Interviewer: This site on GTP pyrophosphokinase sets a helix beside an exposed strand, mixing greasy side chains with polar groups. How does a small protein cover the first while satisfying the second?

The target is: MDKPEVTENYDDIVFGKEQVQLDYTLSKCCNPIPGDSVFGFTTVSEGIKVHKNNCPNAISLQSKFAYRIISAKWIDSTQREHKADLVLTGIDRLGLVQEVTQVISEFMSVNIKSISFSSDDGIFKGEITVVVTNKKILQTLMQNLNKINGIDKVTRS

The starting minibinder, 90 residues long, is: MKIDLKELLEKILRELEKEAPDVDIDYYVTPYLLRITVYKKNMAEETVKKVMRIFIKFVSNYKFKSFEISQRENEDYKILVQILPPKEEN

Predicted structure:
């Protein structure tokens, strides 16, 4: 299940150049639906009302209150990248780093942003940063790491 | 039996030249620490795997201090290893 099944499953909106999630409501005047070209109109209550770009009422808002307009775009929230930091702890032994790295190498091409291992007085610690769009990949990686002899704990931080 | 970290460095550099000749390499070596950093702009995934395999080959036989791989902006990778001599050789 590494690819989305539906390319038109837009279910959420992000705002601005940084594409952040903010609280919003859909305007009843134009009833925007997933896929419409939209913008956000910021209100005094810090809520954002979303209108279609071609909304009849939007002309007045855009001309009179341009400073309240924020860019908006529909997204498929299931395809959003999720950053996760994993922490591994255990007892170091000959071959442990090789076994851990072998498991990680199966995921290297897809999702790994950084890996850091250290050993101090026989105590192994590892930190792995992954970015995934499918949380099952993360779960599989954690399960495989946890099965390695010498690894006591694999947690998300 | 004592381990000469300069000899180890030379072995690692020969493997890197053979398998990944287009990477940039910085190194620092003393009798008590070997540090090697490999980096390249837009490093291909296959090259990352080759460098990892080389480092793991040598790290598996020595006590290590740290082993780190990170991706930076614009797909620049940095791969670093630090190796300490085994305690028995001090």
């Amino acid at each position: 299940m590494d690819k989305p099944e539906v390319t038109e499953n837009y279910d959420d909106i992000v705002f601005g150049k940084e594409q952040v999630q903010l609280d919003y409501t859909l305007s009843k005047c134009c009833n925007p639906i997933p896929g419409d070209s939209v913008f956000g109109f910021t209100t005094v209550s810090e809520g954002i009302k979303v209108h279609k770009n071609n909304c009849p009422n939007a002309i007045s808002l855009q001309s009179k209150f341009a400073y309240r307009i924020i860019s908006a775009k529909w997204i498929d929230s299931t395809q959003r990248e999720h950053k996760a930091d994993l922490v591994l702890t255990g007892i170091d032994r000959l071959g442990l780093v090789q076994e851990v790295t072998q498991v990680i190498s199966e995921f290297m091409s897809v999702n790994i942003k950084s890996i850091s291992f250290s050993s101090d007085d026989g105590i192994f610690k590892g930190e792995i940063t992954v970015v995934v769009t499918n949380k099952k990949i993360l779960q599989t990686l954690m399960q495989n790491l946890n099965k390695i002899n010498g690894i006591d704990k694999v947690t998300r931080s | 039996m004592k381990i000469d970290l300069k000899e180890l460095l030379e072995k690692i550099l020969r493997e890197l030249e053979k398998e990944a000749p287009d990477v940039d390499i910085d190194y620092y070596v003393t009798p008590y620490l070997l540090r090697i950093t490999v980096y390249k702009k837009n490093m291909a995934e296959e090259t990352v795997k080759k460098v990892m395999r080389i480092f793991i080959k040598f790290v598996s036989n020595y006590k290590f201090k740290s082993f780190e791989i990170s991706q930076r902006e614009n797909e620049d990778y940095k791969i670093l290893v630090q190796i300490l001599p085994p305690k028995e050789e001090n």

Designer: Nothing here is measured in a lab; structures and outcomes alike are computed predictions. Initially, the binder's third strand pairs with the target's, with Phe67, Ile69 and Gln71 making backbone hydrogen bonds to target Phe117, Ile115 and Lys113. Ile56, in the binder's second helix, meets the target helix, and loop residue Phe64 reaches both helix and strand.

Interviewer: The first round is S66M. Binder Ser66, in the third strand, only grazes target Phe117. What happens?

Designer: It comes out ahead in the prediction and becomes the current lead. Met66 rests against target Ser118, and the binder shifts, bringing its Ile56 onto target Ile115. The longer side chain may help directly or through that shift.

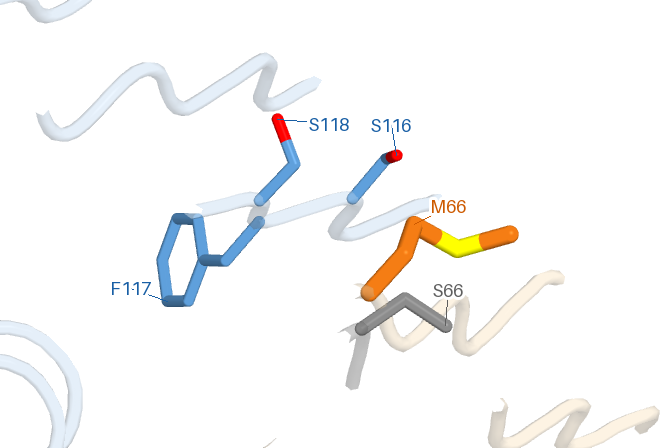
S66M near target Ser116, Phe117 and Ser118, with the old side chain gray, the new one orange and target residues blue. In every panel, a dashed line is a polar contact in that particular model; the text goes by what most predictions agree on, which may be fewer bonds.

Interviewer: What about M52W with E68W? Binder Met52, in the second helix, skims target Ile112, while strand residue Glu68 lies against target Ser116.

Designer: Predicted binding is weaker, and the binder cannot be placed reliably. Two bulky rings may crowd the interface, but neither swap can be blamed alone.

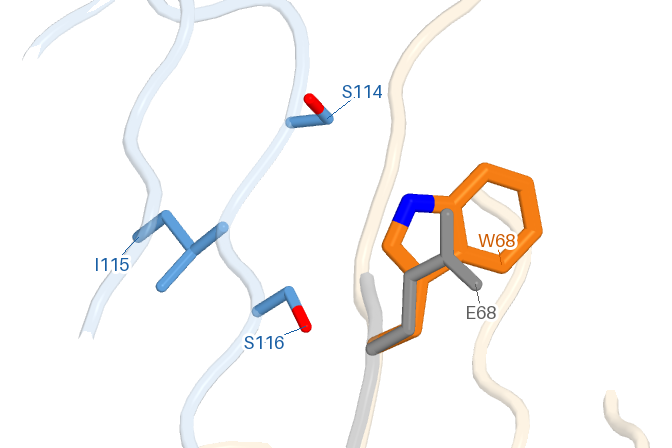
E68W beside target Ser114, Ile115 and Ser116.

Interviewer: And E68D alone, shortening the side chain that meets target Ser116?

Designer: The modelled interface deteriorates. Asp68 hardly reaches target Ile115 and Ser116, and as the binder moves, its Met66 leaves target Ser118. The charge is unchanged, so reach may matter, as may aspartate's poorer fit to strands.

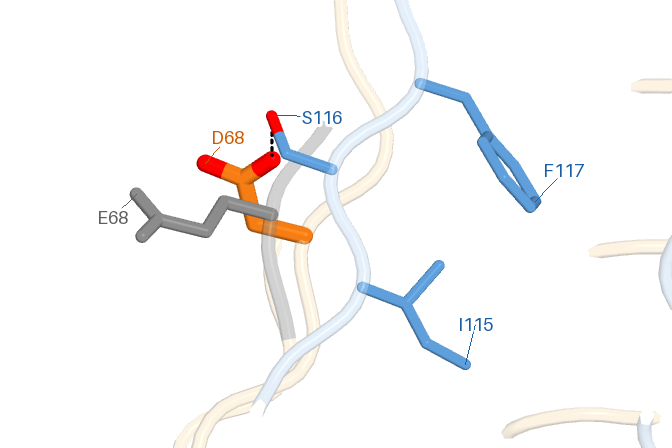
E68D beside target Ile115, Ser116 and Phe117.

Interviewer: Next is F67Q. Besides its backbone pairing, binder Phe67 contacts target Val97, Ile115 and Phe117.

Designer: That falls far behind in the prediction, with no dependable arrangement of the complex. Glutamine offers the same backbone, so the likely loss is the ring covering those hydrophobic side chains.

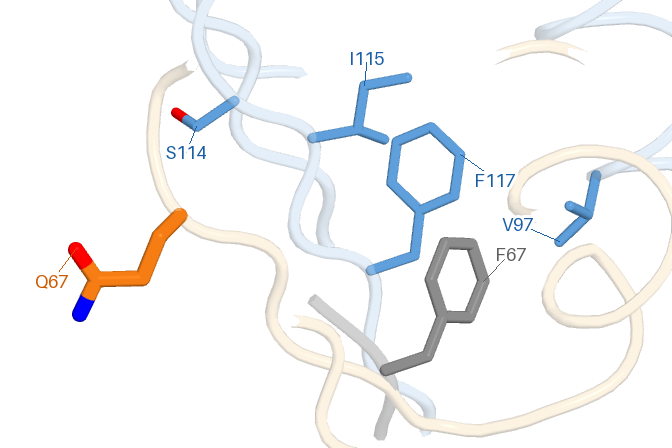
F67Q laid onto the earlier design's pose, with target Val97, Ser114, Ile115 and Phe117.

Interviewer: Binder Ser60, in the second helix, brushes target Gln98 and Thr101. How does S60V fare?

Designer: Predicted binding weakens, and the binder's placement becomes uncertain. Branched valine may fit badly here or strain the helix, though there are no reliable contacts to confirm either.

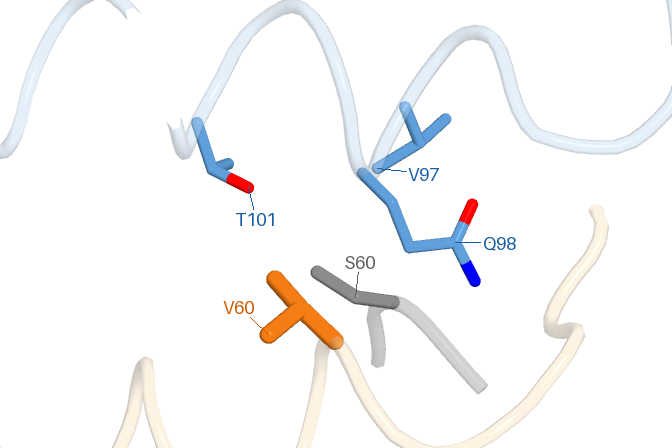
S60V near target Val97, Gln98 and Thr101.

Interviewer: Then S70D with E89A. Binder Ser70 sits against target Ser114, while loop residue Glu89 has no lasting target contact.

Designer: The pair comes out behind, again without a trustworthy predicted pose. A charge on the pairing strand is a plausible cause, but the swaps are not separated.

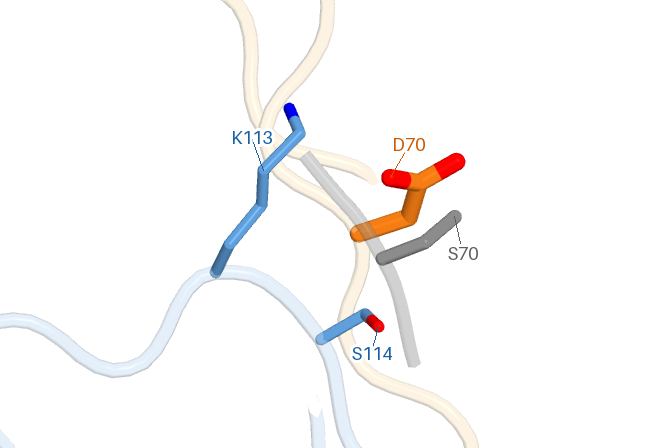
S70D beside target Lys113 and Ser114.

Interviewer: What of E45Q with M66S? Binder Glu45, in the second helix, has no regular partner, and Met66 leans on target Ser118.

Designer: The modelled interface improves, making this the current lead. Gln45 nestles against target Asn111 and Ile112, hydrogen bonding to the former and to the latter's backbone. The binder repositions, and its Lys49 bonds to the backbone of target Phe107 and Met108, while Ser66 again just grazes target Phe117. With Ser66 restored, E45Q alone accounts for the gain over the start, probably because an amide can donate hydrogen bonds that a carboxylate cannot.

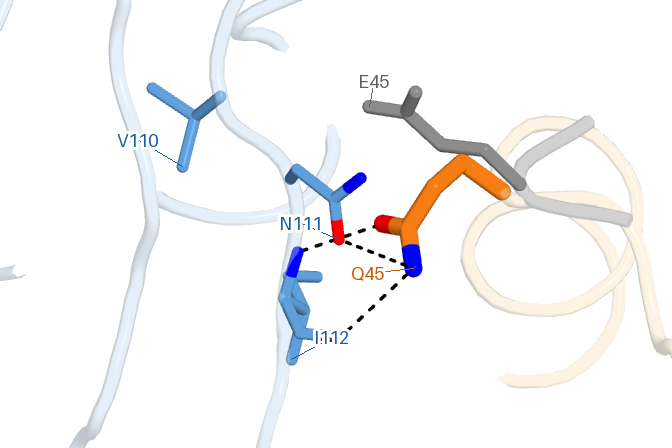
E45Q with target Val110, Asn111 and Ile112, the old binder laid onto the new pose.

Interviewer: Binder Phe64 now touches target Val97 and Gln98. What does F64L do?

Designer: Predicted binding is about the same, so Phe64 stays. Leucine keeps the contact with target Val97, suggesting that a smaller hydrophobic group suffices.

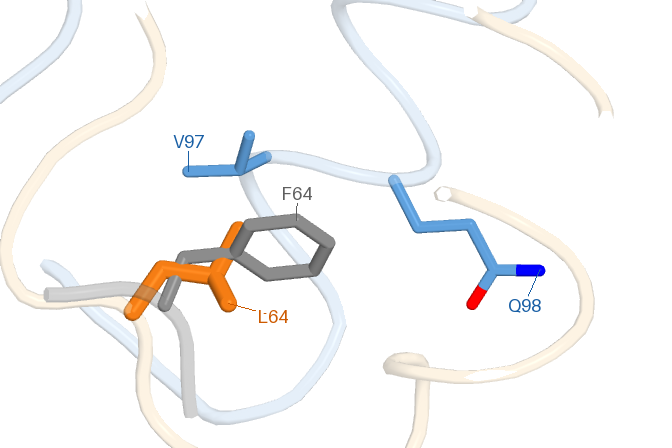
F64L near target Val97 and Gln98.

Interviewer: Now Q45S with E68K. Binder Gln45 bonds to target Asn111 and Ile112, while Glu68 only skims target Ile115 and Ser116.

Designer: This round comes out behind in the prediction. Lys68 reaches target Ser116, but Ser45 has no stable contact, and the shifted binder loses Lys49's bonds to the target backbone. Serine is probably too short to replace glutamine, although the charge reversal may contribute.

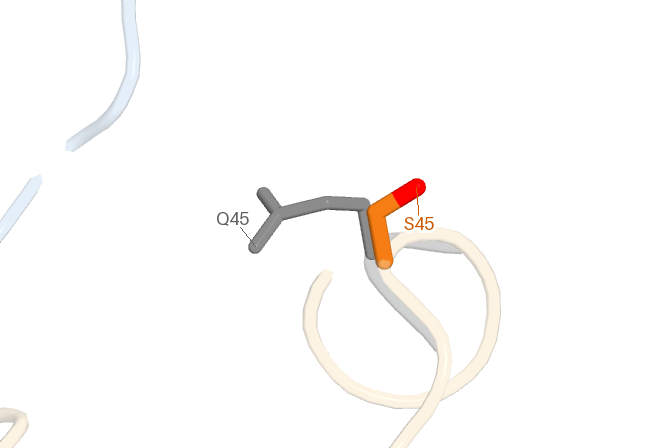
Q45S, the old binder laid onto the new pose, with no target residue close enough to draw.

Interviewer: In the binder's loop, Tyr62 hydrogen bonds through its backbone to target Gln98. What follows from Y62L?

Designer: Weaker predicted binding. Leu62 makes no persistent contact, and the binder moves, breaking its Gln45 bonds to target Asn111 and Ile112. The tyrosine may support a loop shape that positions the whole helix.

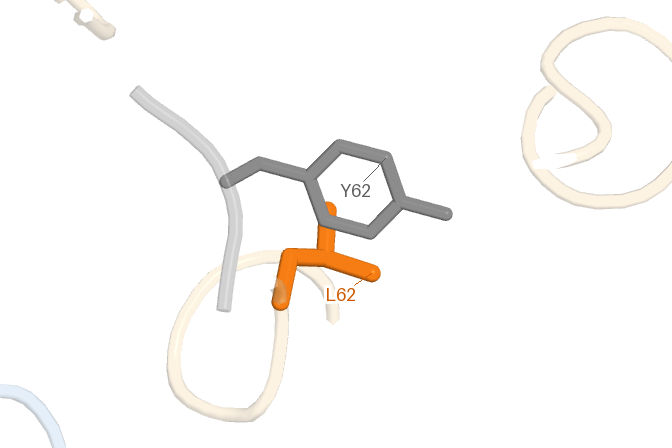
Y62L, the old binder laid onto the new pose, with no target residue in drawing range.

Interviewer: And I56A? Binder Ile56 presses on target Gln98, Thr101 and Gln102.

Designer: Predicted binding is stronger, and the swap joins the current lead. Ala56 touches target Val97, Gln98 and Thr101, while binder Arg53 trades a hydrogen bond to target Ser105's backbone for packing against that residue. A small, helix-friendly side chain may let the two helices sit together more comfortably.

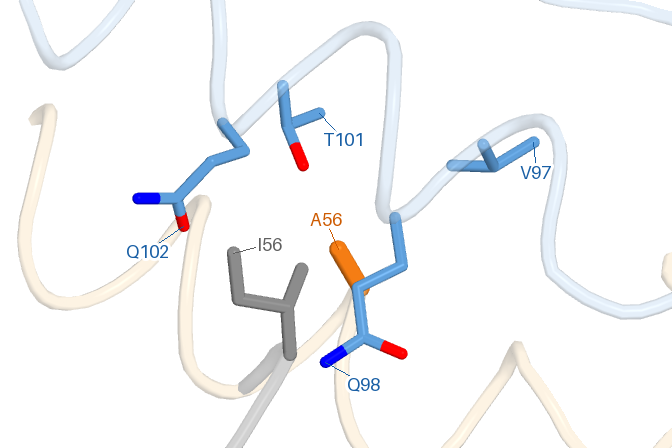
I56A among target Val97, Gln98, Thr101 and Gln102.

Interviewer: What about R53L, replacing that arginine lying against target Ser105?

Designer: It comes out ahead in the prediction and is carried forward. Leu53 covers target Thr101 as well as Ser105. Leucine plausibly suits threonine's methyl group and avoids holding a charge between the helices.

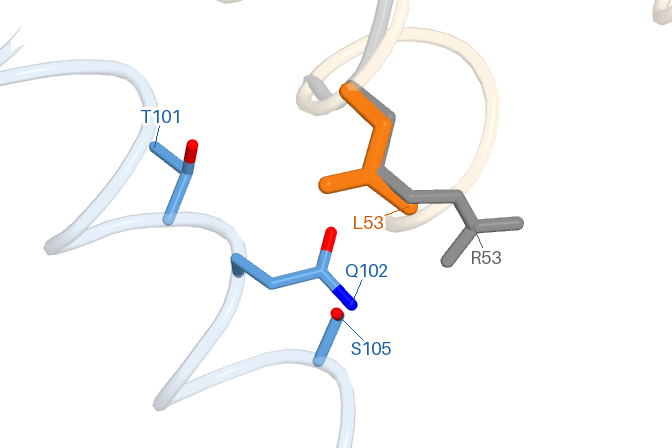
R53L near target Thr101, Gln102 and Ser105.

Interviewer: Next come S60A and Y77W. Binder Ser60 now touches target Gln98 and shares a backbone hydrogen bond with Gly95. Tyr77, in the binder's fourth strand, meets target Lys113 and bonds to Ile112's backbone.

Designer: The prediction is essentially level, and neither is kept. Ala60 preserves both contacts, and Trp77 stays against target Lys113 but loses the hydrogen bond. That bond may be dispensable, or the swaps may offset each other.

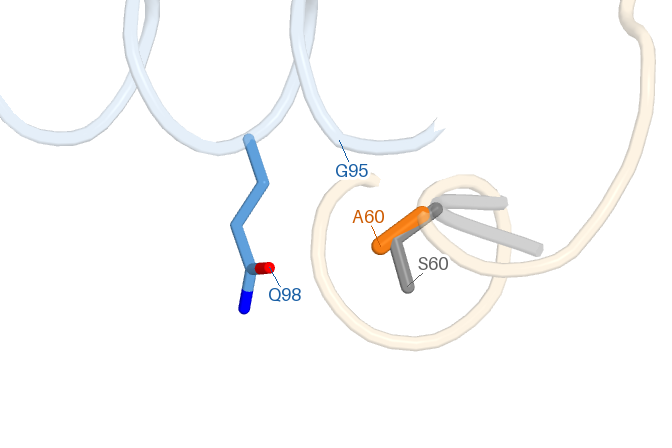
S60A beside target Gly95 and Gln98.

Interviewer: Binder Leu84 lies in a loop with no consistent target contact. How does L84K do?

Designer: The modelled interface deteriorates. Lys84 finds no partner either, yet the binder shifts, its Met52 leaving target Thr101 and Ile112 and its Phe64 leaving target Val97. Local contacts do not explain this; an effect on the binder's own fold is possible.

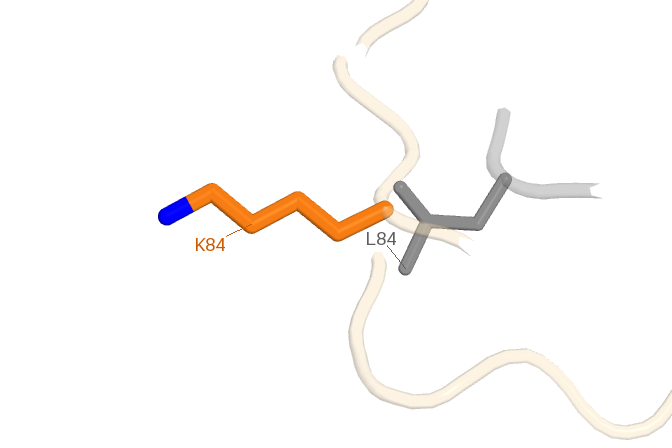
L84K, with no target residue near enough to show.

Interviewer: And K57R, where the binder's helical Lys57 lightly brushes target Gln98?

Designer: Predicted binding hardly changes, so Lys57 remains. Arg57 lies more fully against target Gln98, while binder Phe64 loses target Phe124, perhaps an even trade.

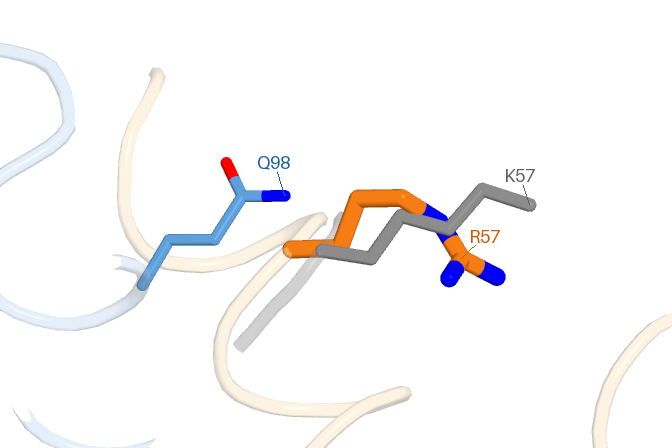
K57R beside target Gln98.

Interviewer: What about E46S? Binder Glu46 is in the second helix, without a settled target contact.

Designer: It draws level in the prediction, and the current lead stands. Ser46 also stays clear of the target, which probably explains the indifference.

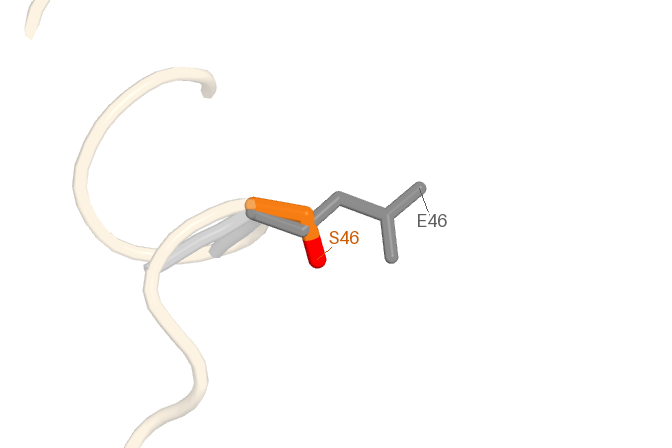
E46S, with no target residue close enough to draw.

Interviewer: Binder Ser70 now only grazes target Lys113 and Ser114. What does S70A do?

Designer: The modelled interface holds steady, and the swap is not adopted. Alanine grazes the same pair, so the hydroxyl seems to add little.

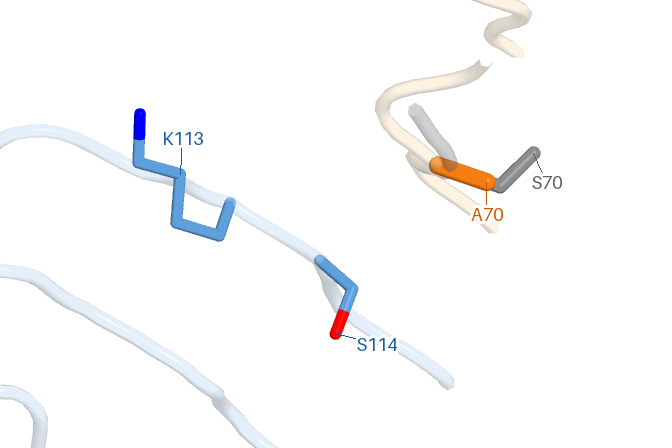
S70A near target Lys113 and Ser114.

Interviewer: And L53V, where binder Leu53 covers target Thr101 and Ser105?

Designer: Predicted binding is much the same, so Leu53 stays. Val53 only skims target Thr101, Gln102 and Ser105, but binder Lys49 picks up target Ser105 and binder Met52 reaches target Ile104. Those neighbours may compensate for the shorter side chain.

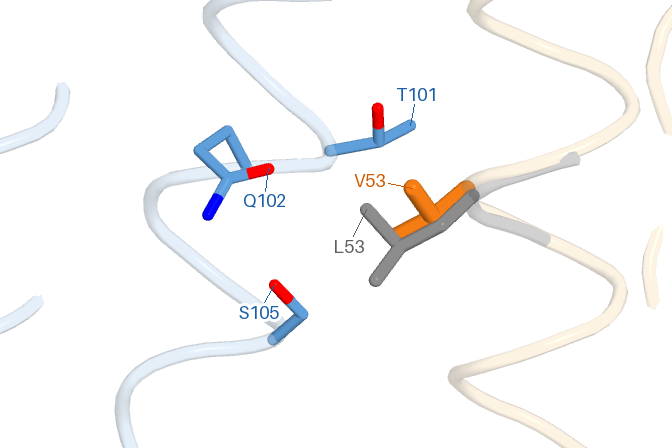
L53V near target Thr101, Gln102 and Ser105.

Interviewer: Which design is best overall?

Designer: The one carrying E45Q, R53L and I56A. It comes out far ahead of the start, with a confidently predicted interface.

Its sequence is: MKIDLKELLEKILRELEKEAPDVDIDYYVTPYLLRITVYKKNMAQETVKKVMLIFAKFVSNYKFKSFEISQRENEDYKILVQILPPKEEN

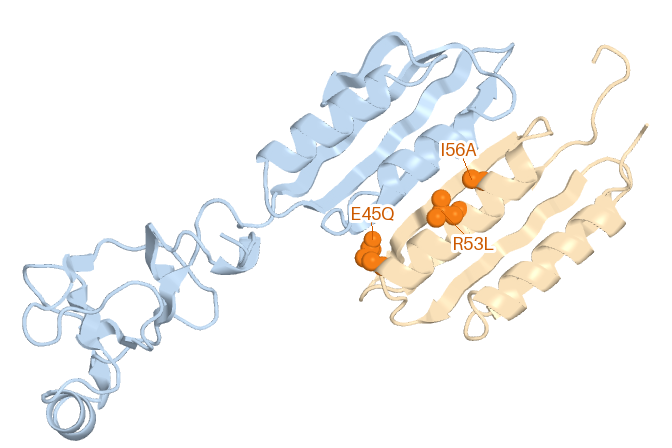
The whole final complex, target pale blue and binder pale orange, with side chains that differ from the start as orange spheres.

Interviewer: So what does this target want from a binder?

Designer: The predictions favor a paired strand with a closely fitted helix beside it. On the strand, binder Phe67 and Ile69 make backbone bonds to target Phe117 and Ile115, and their hydrophobic side chains also cover target Val97 and Ile112. Binder position 64 adds hydrophobic cover, with phenylalanine or leucine.

Along the binder helix, they favor glutamine at 45 to bond with the backbone of target Ile112, and they retain Lys49 against the backbone of the target loop and Met52 against target Thr101, Ser105 and Ile112. Binder position 53 does well with leucine or valine, 56 with alanine rather than isoleucine, and 60 with something small.

Above all, they argue against trading binder Phe67 for polar glutamine. They also disfavor valine at 60, aspartate at 68, leucine at 62 and lysine at 84, even though that position has no regular target contact. Tryptophans at 52 and 68, aspartate at 70, serine at 45 and lysine at 68 deserve caution, though the evidence against them comes only from paired swaps.